Designing a minibinder for an archaeal Cas5 protein

The target is a CRISPR-associated protein of the Cas5 family, from Archaea.

Target sequence: MEVLRATIRAMTASFRYPMFMVGYQPTYRVPPISTVYGLLSAAKGEKVYLQDLQIGYDFVAEGRGLDLERIHIYGDAKKTRPVTFQGTDVINRDFLYNCTLTLYLTDMRFREYLKRPRYNLLLGRQSDLAWVEALDPVTLIEQESVEIQNTIVPFTGDIPGQVVSLPSDFTDEAERRPLRVMPYCIVDSPQTVSPGYLDPERNVGVYLHDFRD

Starting binder sequence: MSKVEKELIELANKYNGDIRITDDSATLEYEEDGKIVYKFFEIFEDVLEEQFRYLFYYTYEIF

Here is the predicted structure of the unmutated complex.
């Protein structure tokens, strides 16, 4: 199977958990599916839907750090309208540094979109700028079984890892709503999937996500 | 006050809720049908705003 392999770098990345933590905002170790499709949408300049192509990826970082973020709080102590400024607070937010996303795309048209992205590419916050380091056509080899790591796959119960419930997509509107909320497994150590694909140049397994129904 | 911050404050008024705003994100908390609802926003301003927003909606239900 011929695919586009995009090597995407970022100095910092942060993949926000959906729930508030008191004084602390953790990061996932890999981008959620919706974040990757969002990056592709920024490159194309219009929304890329889950059914438009298959994707697979791995993500590695050199390390992790903490940022301090100031919070401006607006509300009403008496619960009457309108809301007013109530004060400030500080939160610690996790980030990953010196990051590499290796992304496999079944639509070769993305070579031009990623070569000349319509908008800046991000891996998290608006300051988490990413850039394309390389764009290579690769022939993936279908195999009955491959080893994967540093990635996310659908949760099946057969693969150890962090189990998370995440939206795969969002509606295309300002007040976005989650779509296709699914259980995923974040895989840090080598795990076997069946079937899968091999990138013979990197000697790594690739799980291709397929949302076509 | 930025355009995005103004819009988020107006949203808090619409839902009669509280909103917490950072440089890169916002969280709206409000009550709907006796439940506490959370809405989460990633803030993308200027050219960076043109990347699609990826928002997680979280409903906190008190049982």

Every structure, gain, loss and neutral effect described here is a computational estimate rather than a measurement.

1. What happens when the binder's aspartate 18 is changed to isoleucine and tyrosine 57 to glutamate? The modelled interaction gets stronger, and this design becomes the parent, the one that subsequent substitutions are made in and judged against. In the binder's first strand, Asp18 only grazes the target, whereas Ile18 rests against target Gly75 and Asp76, perhaps helped by removing a negative charge near an acidic residue. Glu57 gives up the tyrosine's contacts with the target's Glu175 to Pro178 loop. The binder also shifts, its Glu31 forming a salt bridge with target Lys79, so neither substitution can be credited alone.

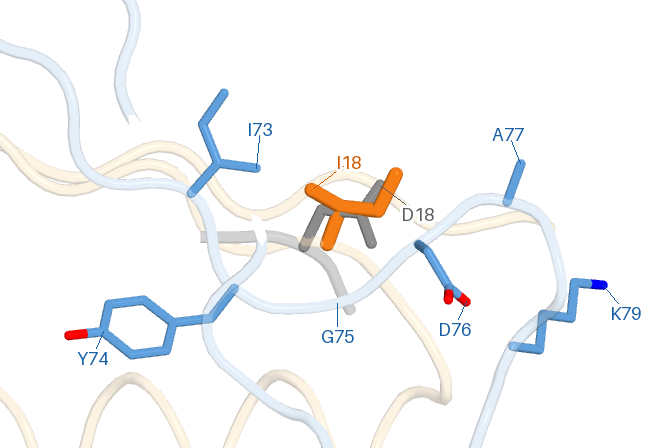
Aspartate 18 to isoleucine beside target Tyr74, Gly75 and Asp76, with the old side chain gray, the new one orange and target residues blue. In every panel, a dashed line is a polar contact in that particular model; the text goes by what most predictions agree on, which may be fewer bonds.

2. How does the binder respond to changing isoleucine 18 to histidine and glutamate 31 to tyrosine? The pair is disfavored by the calculation, and the parent stays. His18 loses the close fit against target Gly75 and Asp76, while uncharged Tyr31 cannot keep the salt bridge to target Lys79. Either loss could matter, and the binder moves as well.

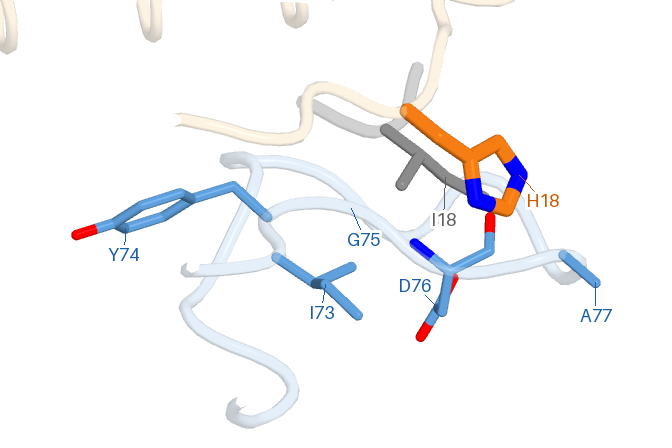
Isoleucine 18 to histidine, near target Tyr74, Gly75 and Asp76.

3. What is the effect of tyrosine 54 to valine on its own? It is predicted to be neutral and is not carried forward. Tyr54, in the binder's fourth strand, lies against target Arg176, Arg177 and Pro178. Val54 instead makes backbone hydrogen bonds with target Glu175 and Arg176, which may compensate for the missing ring.

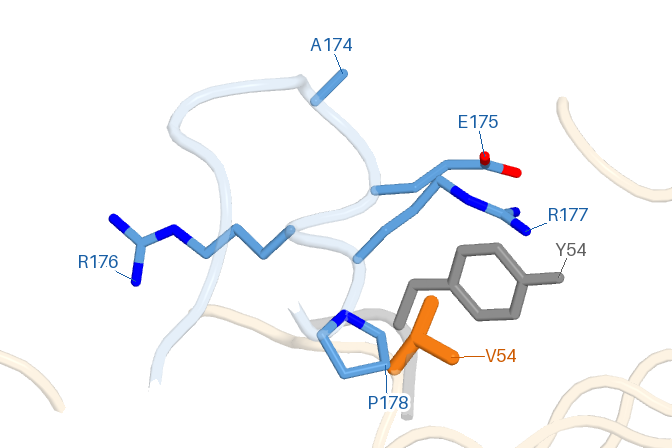
Tyrosine 54 to valine, alongside the target loop from Ala174 to Pro178.

4. What follows from changing valine 47 to alanine? The modelled interaction is about as strong as before, and the parent keeps valine. From a binder loop, Val47 contacts target Gly45, Glu46 and Tyr119, which the shorter alanine scarcely reaches. This patch appears to contribute little.

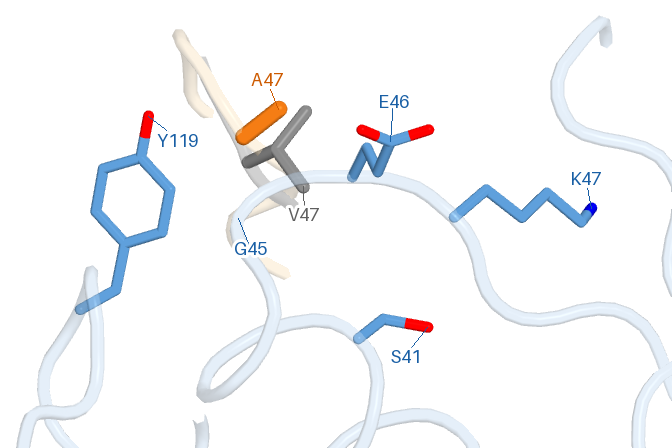
Valine 47 to alanine, with target Gly45, Glu46 and Tyr119.

5. How does a design with aspartate 24 to glutamate and phenylalanine 56 to lysine fare? Its modelled interaction gets weaker, so it is set aside. The longer Glu24, in a binder loop, keeps the salt bridge to target Arg93 and also reaches target Arg125 and Gln126. In the fourth strand, however, Lys56 finds no lasting partner, where phenylalanine meets target Pro18 and Met19. A charge may suit that nonpolar patch poorly, though the second substitution and a shift of the binder leave the cause open.

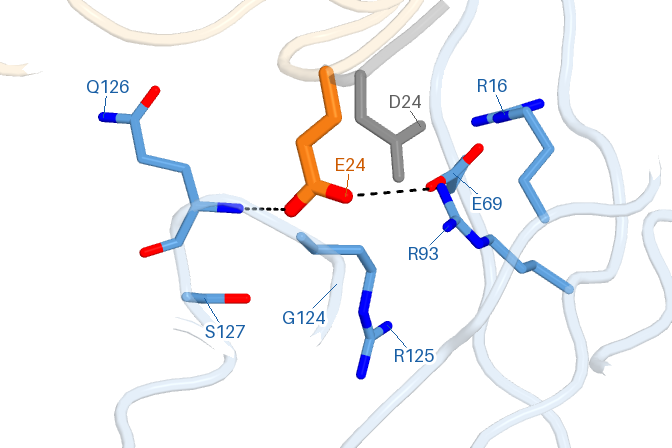
Aspartate 24 to glutamate, among target Glu69, Arg93, Arg125 and Gln126.

6. What comes of changing asparagine 13 to glutamine and tyrosine 54 to proline? The combination is predicted to be deleterious and is dropped. In the binder's helix, Gln13 retains the hydrogen bond to the backbone of target Val83, but a backbone hydrogen bond to target Arg81 disappears. Pro54 loses most of the tyrosine's contact with target Arg176 to Pro178. Since valine is tolerated here, proline's poor fit in a strand is a likelier problem than the missing ring.

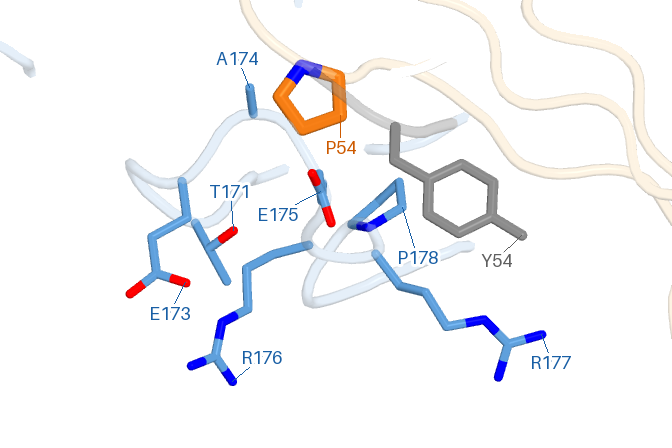
Tyrosine 54 to proline, facing target Arg176, Arg177 and Pro178.

7. What do isoleucine 19 to lysine and serine 25 to aspartate do together? They are strongly disfavored by the calculation, and the parent stands. The binder's Ile19 pairs its backbone with target Tyr74 and nestles against that residue, while Ser25 in its second strand hydrogen bonds to target Arg16. With both made charged, the binder cannot be placed reliably. Lysine may disrupt the nonpolar fit beside the paired strands, but there are no dependable new contacts to confirm this.

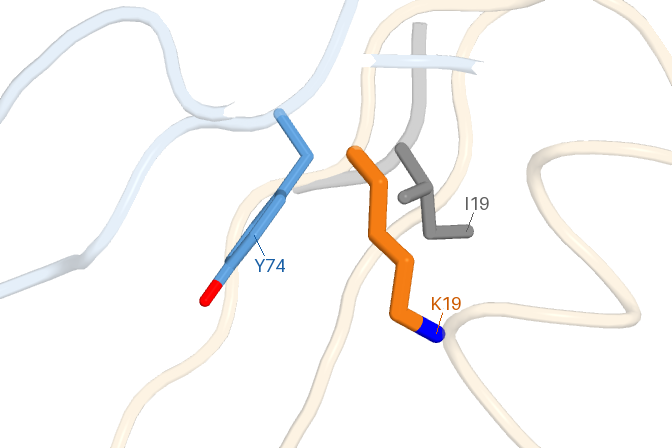
Isoleucine 19 to lysine, next to target Tyr74.

8. How does the calculation treat asparagine 16 to tryptophan with glutamate 45 to histidine? It shows no clear preference, and neither is kept. Trp16, in a binder loop, leans on target Arg81, and His45, in the third strand, on target Gln126; both contacts are marginal in the parent. The binder shifts and loses contacts with target Met19, Gly45 and Glu46, possibly offsetting the gains.

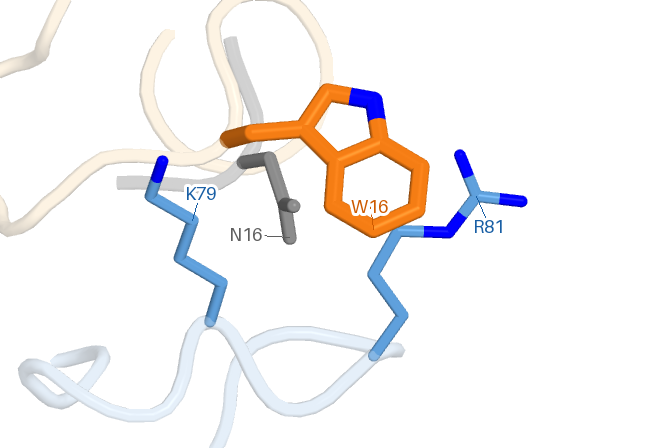
Asparagine 16 to tryptophan, near target Lys79 and Arg81.

9. What results from changing phenylalanine 40 to isoleucine and tyrosine 58 to glutamate? The predicted effect is neutral, leaving the parent in place. Ile40, in the binder's third strand, trades a faint contact with target Pro18 for a closer one with target Phe20. Glu58, in the fourth, surrenders the tyrosine's contact with target Met19. One nonpolar contact may simply replace another on the same target loop.

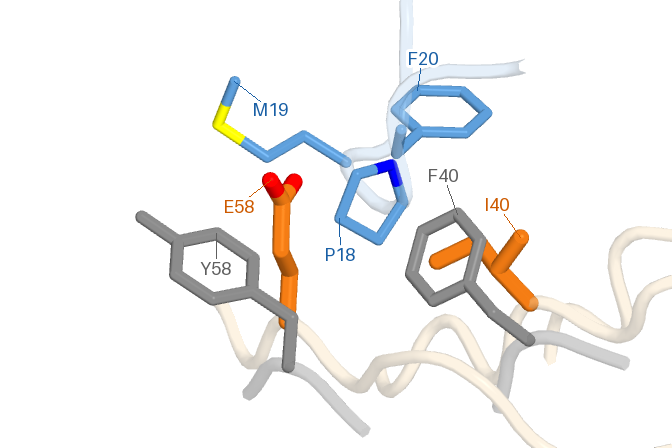
Phenylalanine 40 to isoleucine and tyrosine 58 to glutamate, by target Pro18, Met19 and Phe20.

10. Where do tyrosine 15 to lysine and isoleucine 19 to leucine lead? The modelled interaction gets weaker, and both are discarded. Tyr15, in the binder's helix, touches and hydrogen bonds to target Glu175, but Lys15 makes no steady contact despite its complementary charge. Leu19 preserves both backbone pairing and packing with target Tyr74. The contacts thus point toward position 15, without excluding a cost from leucine's different shape.

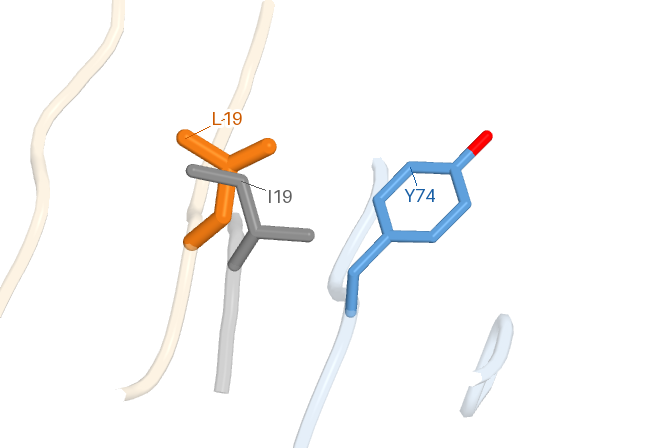
Isoleucine 19 to leucine, next to target Tyr74.

11. What difference does phenylalanine 44 to tyrosine make? It is predicted to be beneficial, and this design becomes the parent. Phe44, in the binder's third strand, only brushes target Gln126. As the binder repositions, Tyr44 settles against target Gly38, Leu39, Ala42 and Leu122 and hydrogen bonds to the Leu122 backbone. The added hydroxyl is the only chemical change, and it plausibly anchors the ring on this nonpolar surface.

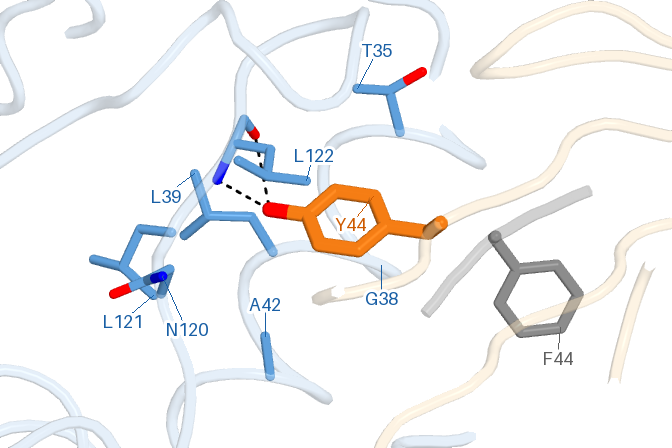
Phenylalanine 44 to tyrosine, among target Gly38, Leu39, Ala42 and Leu122.

12. How does the new parent take alanine 12 to glycine and phenylalanine 56 to lysine? The modelled interaction gets much weaker, and neither substitution is retained. Gly12 nearly loses the alanine's contact with target Val83, and glycine also tends to destabilize helices such as this one. Binder Phe56 now lies against target Ser34, Phe170 and Leu179, of which Lys56 keeps only Phe170. Lysine here has twice accompanied a decline, but each time with another substitution.

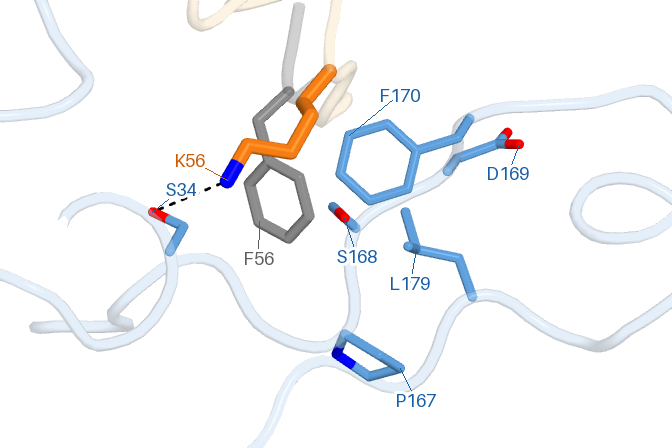
Phenylalanine 56 to lysine, with target Ser34, Phe170 and Leu179.

13. What is predicted for asparagine 13 to isoleucine plus glutamate 31 to tryptophan? The pair is predicted to be strongly deleterious, so the parent remains. Ile13 still touches target Val83, but its side chain cannot hydrogen bond to that backbone. Trp31, in the binder's second strand, lies against target Lys79 without the salt bridge. Nonpolar contact appears to be a poor replacement for at least one of these polar interactions.

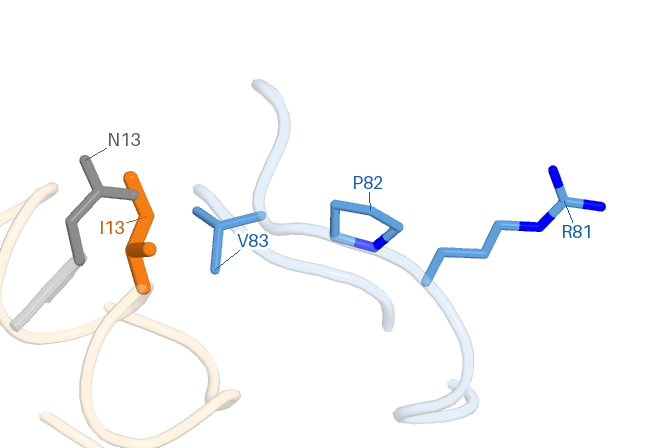
Asparagine 13 to isoleucine, beside target Arg81, Pro82 and Val83.

14. What happens with serine 25 to alanine and phenylalanine 52 to tyrosine? The calculation disfavors this design, and it is not pursued. Ala25 stays against target Arg16 but lacks the hydroxyl to hydrogen bond with it. In the binder's fourth strand, Phe52 contacts target Ser41, Ala42 and Tyr119, whereas Tyr52 has no consistent partner. Either the removed hydroxyl or the added one could be responsible.

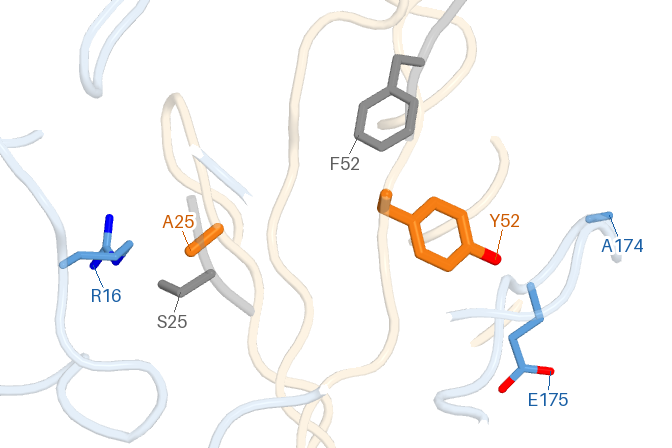
Phenylalanine 52 to tyrosine and serine 25 to alanine, with the old binder overlaid on the new pose and target Arg16, Ala174 and Glu175 drawn.

15. What about leucine 48 to glycine and phenylalanine 56 to glycine? This design is favored by the calculation and becomes the parent. Binder loop position 48 hardly meets the target before or after. Gly56 gives up the ring's contacts with target Ser34, Phe170 and Leu179 and just skims target Met19. These local changes do not explain the gain, but a shift of the binder may: its Thr22 gains a hydrogen bond and its Asp24 a salt bridge to target Arg16, while its Tyr38 reaches target Met21. The two glycines' contributions cannot be separated.

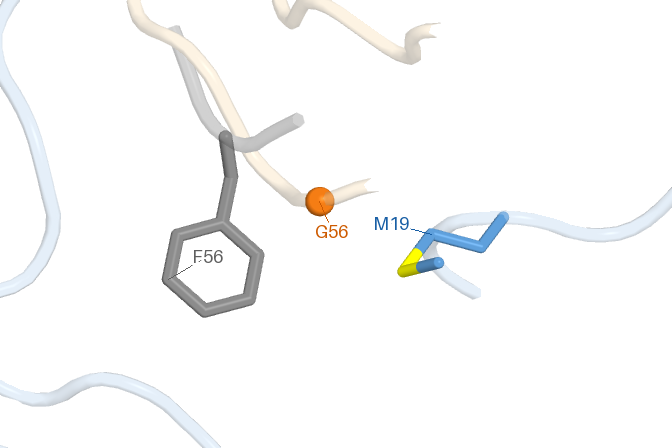
Phenylalanine 56 to glycine near target Met19, with the old binder overlaid on the new pose.

16. How do leucine 55 to valine and glycine 56 to tyrosine affect this parent? The modelled interaction gets much weaker, and the pair is rejected. In the binder's fourth strand, Val55 contacts target Pro18 as leucine does, and position 56 exchanges a glancing contact with target Met19 for one with Pro18. The cost may lie elsewhere, as binder Thr22 loses its hydrogen bond to target Arg16 and binder Tyr38 and Phe40 leave target Met21.

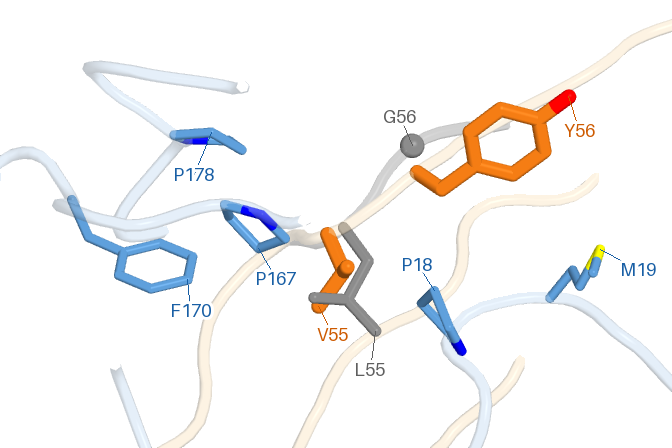
Leucine 55 to valine and glycine 56 to tyrosine, with target Pro18, Met19 and Phe170.

17. What does glycine 56 to tyrosine do alone? It is predicted to be deleterious, so glycine stays. Tyr56 gains packing and hydrogen bonds to the backbone at target Pro18 and Met19. Yet binder Tyr38 and Phe40 again lose target Met21, and binder Tyr58 loses its hydrogen bond to target Met19, suggesting that the ring displaces more useful contacts. The larger decline in design 16 implies an additional cost from Val55, at least beside Tyr56.

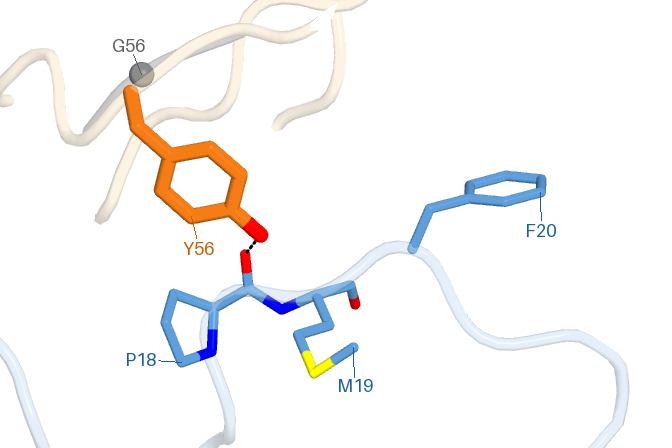
Glycine 56 to tyrosine, by target Pro18, Met19 and Phe20.

Design 15 is the best overall, with a modelled interaction much stronger than that of the starting binder and a confidently predicted interface. It carries aspartate 18 to isoleucine, phenylalanine 44 to tyrosine, leucine 48 to glycine, phenylalanine 56 to glycine and tyrosine 57 to glutamate.

Final binder sequence: MSKVEKELIELANKYNGIIRITDDSATLEYEEDGKIVYKFFEIYEDVGEEQFRYLGEYTYEIF

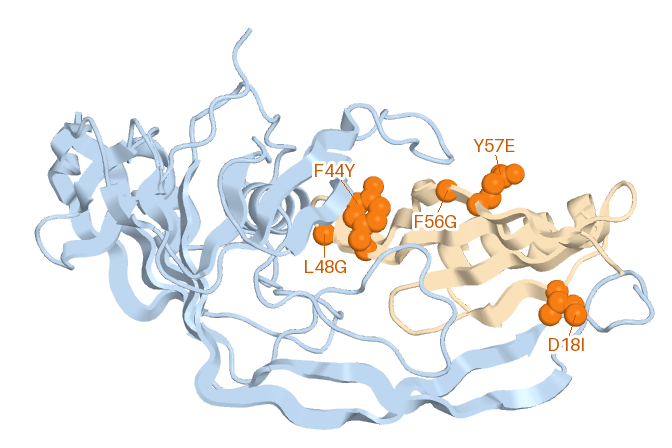
The whole final complex, with the target pale blue, the binder pale orange and side chains that differ from the start shown as orange spheres.

Against this target, the predictions favor a binder whose first strand pairs with a target strand, through the backbones of Ile19 and Ile21 opposite target Tyr74 and His72. They favor nonpolar side chains there, including Ile18 against target Gly75 and Asp76. In the binder's helix, small Ala12 and hydrogen-bonding Asn13 meet target Val83. The target's basic residues are matched by acids and hydroxyls: binder Glu31 serves target Lys79, binder Asp24 serves target Arg16 and Arg93, and binder Thr22 and Ser25 hydrogen bond to that same Arg16. Most of these preferences are inferred from contacts and paired substitutions.

The clearest single predicted gain is tyrosine at binder position 44, although in the final complex it touches and hydrogen bonds to target Arg176 instead of Leu122. Along the target's Pro18 to Met21 loop, the predictions favor the binder's Leu55 and aromatic Tyr38, Phe40 and Tyr58, with glycine at 56. In an earlier parent, binder positions 40, 47, 54 and 58 tolerate some change. The calculations argue against designs that put lysine at binder position 15, 19 or 56, tyrosine at 52 or 56, glycine at 12 or proline at 54, or that replace the polar side chains at 13 and 31 with bulky nonpolar ones.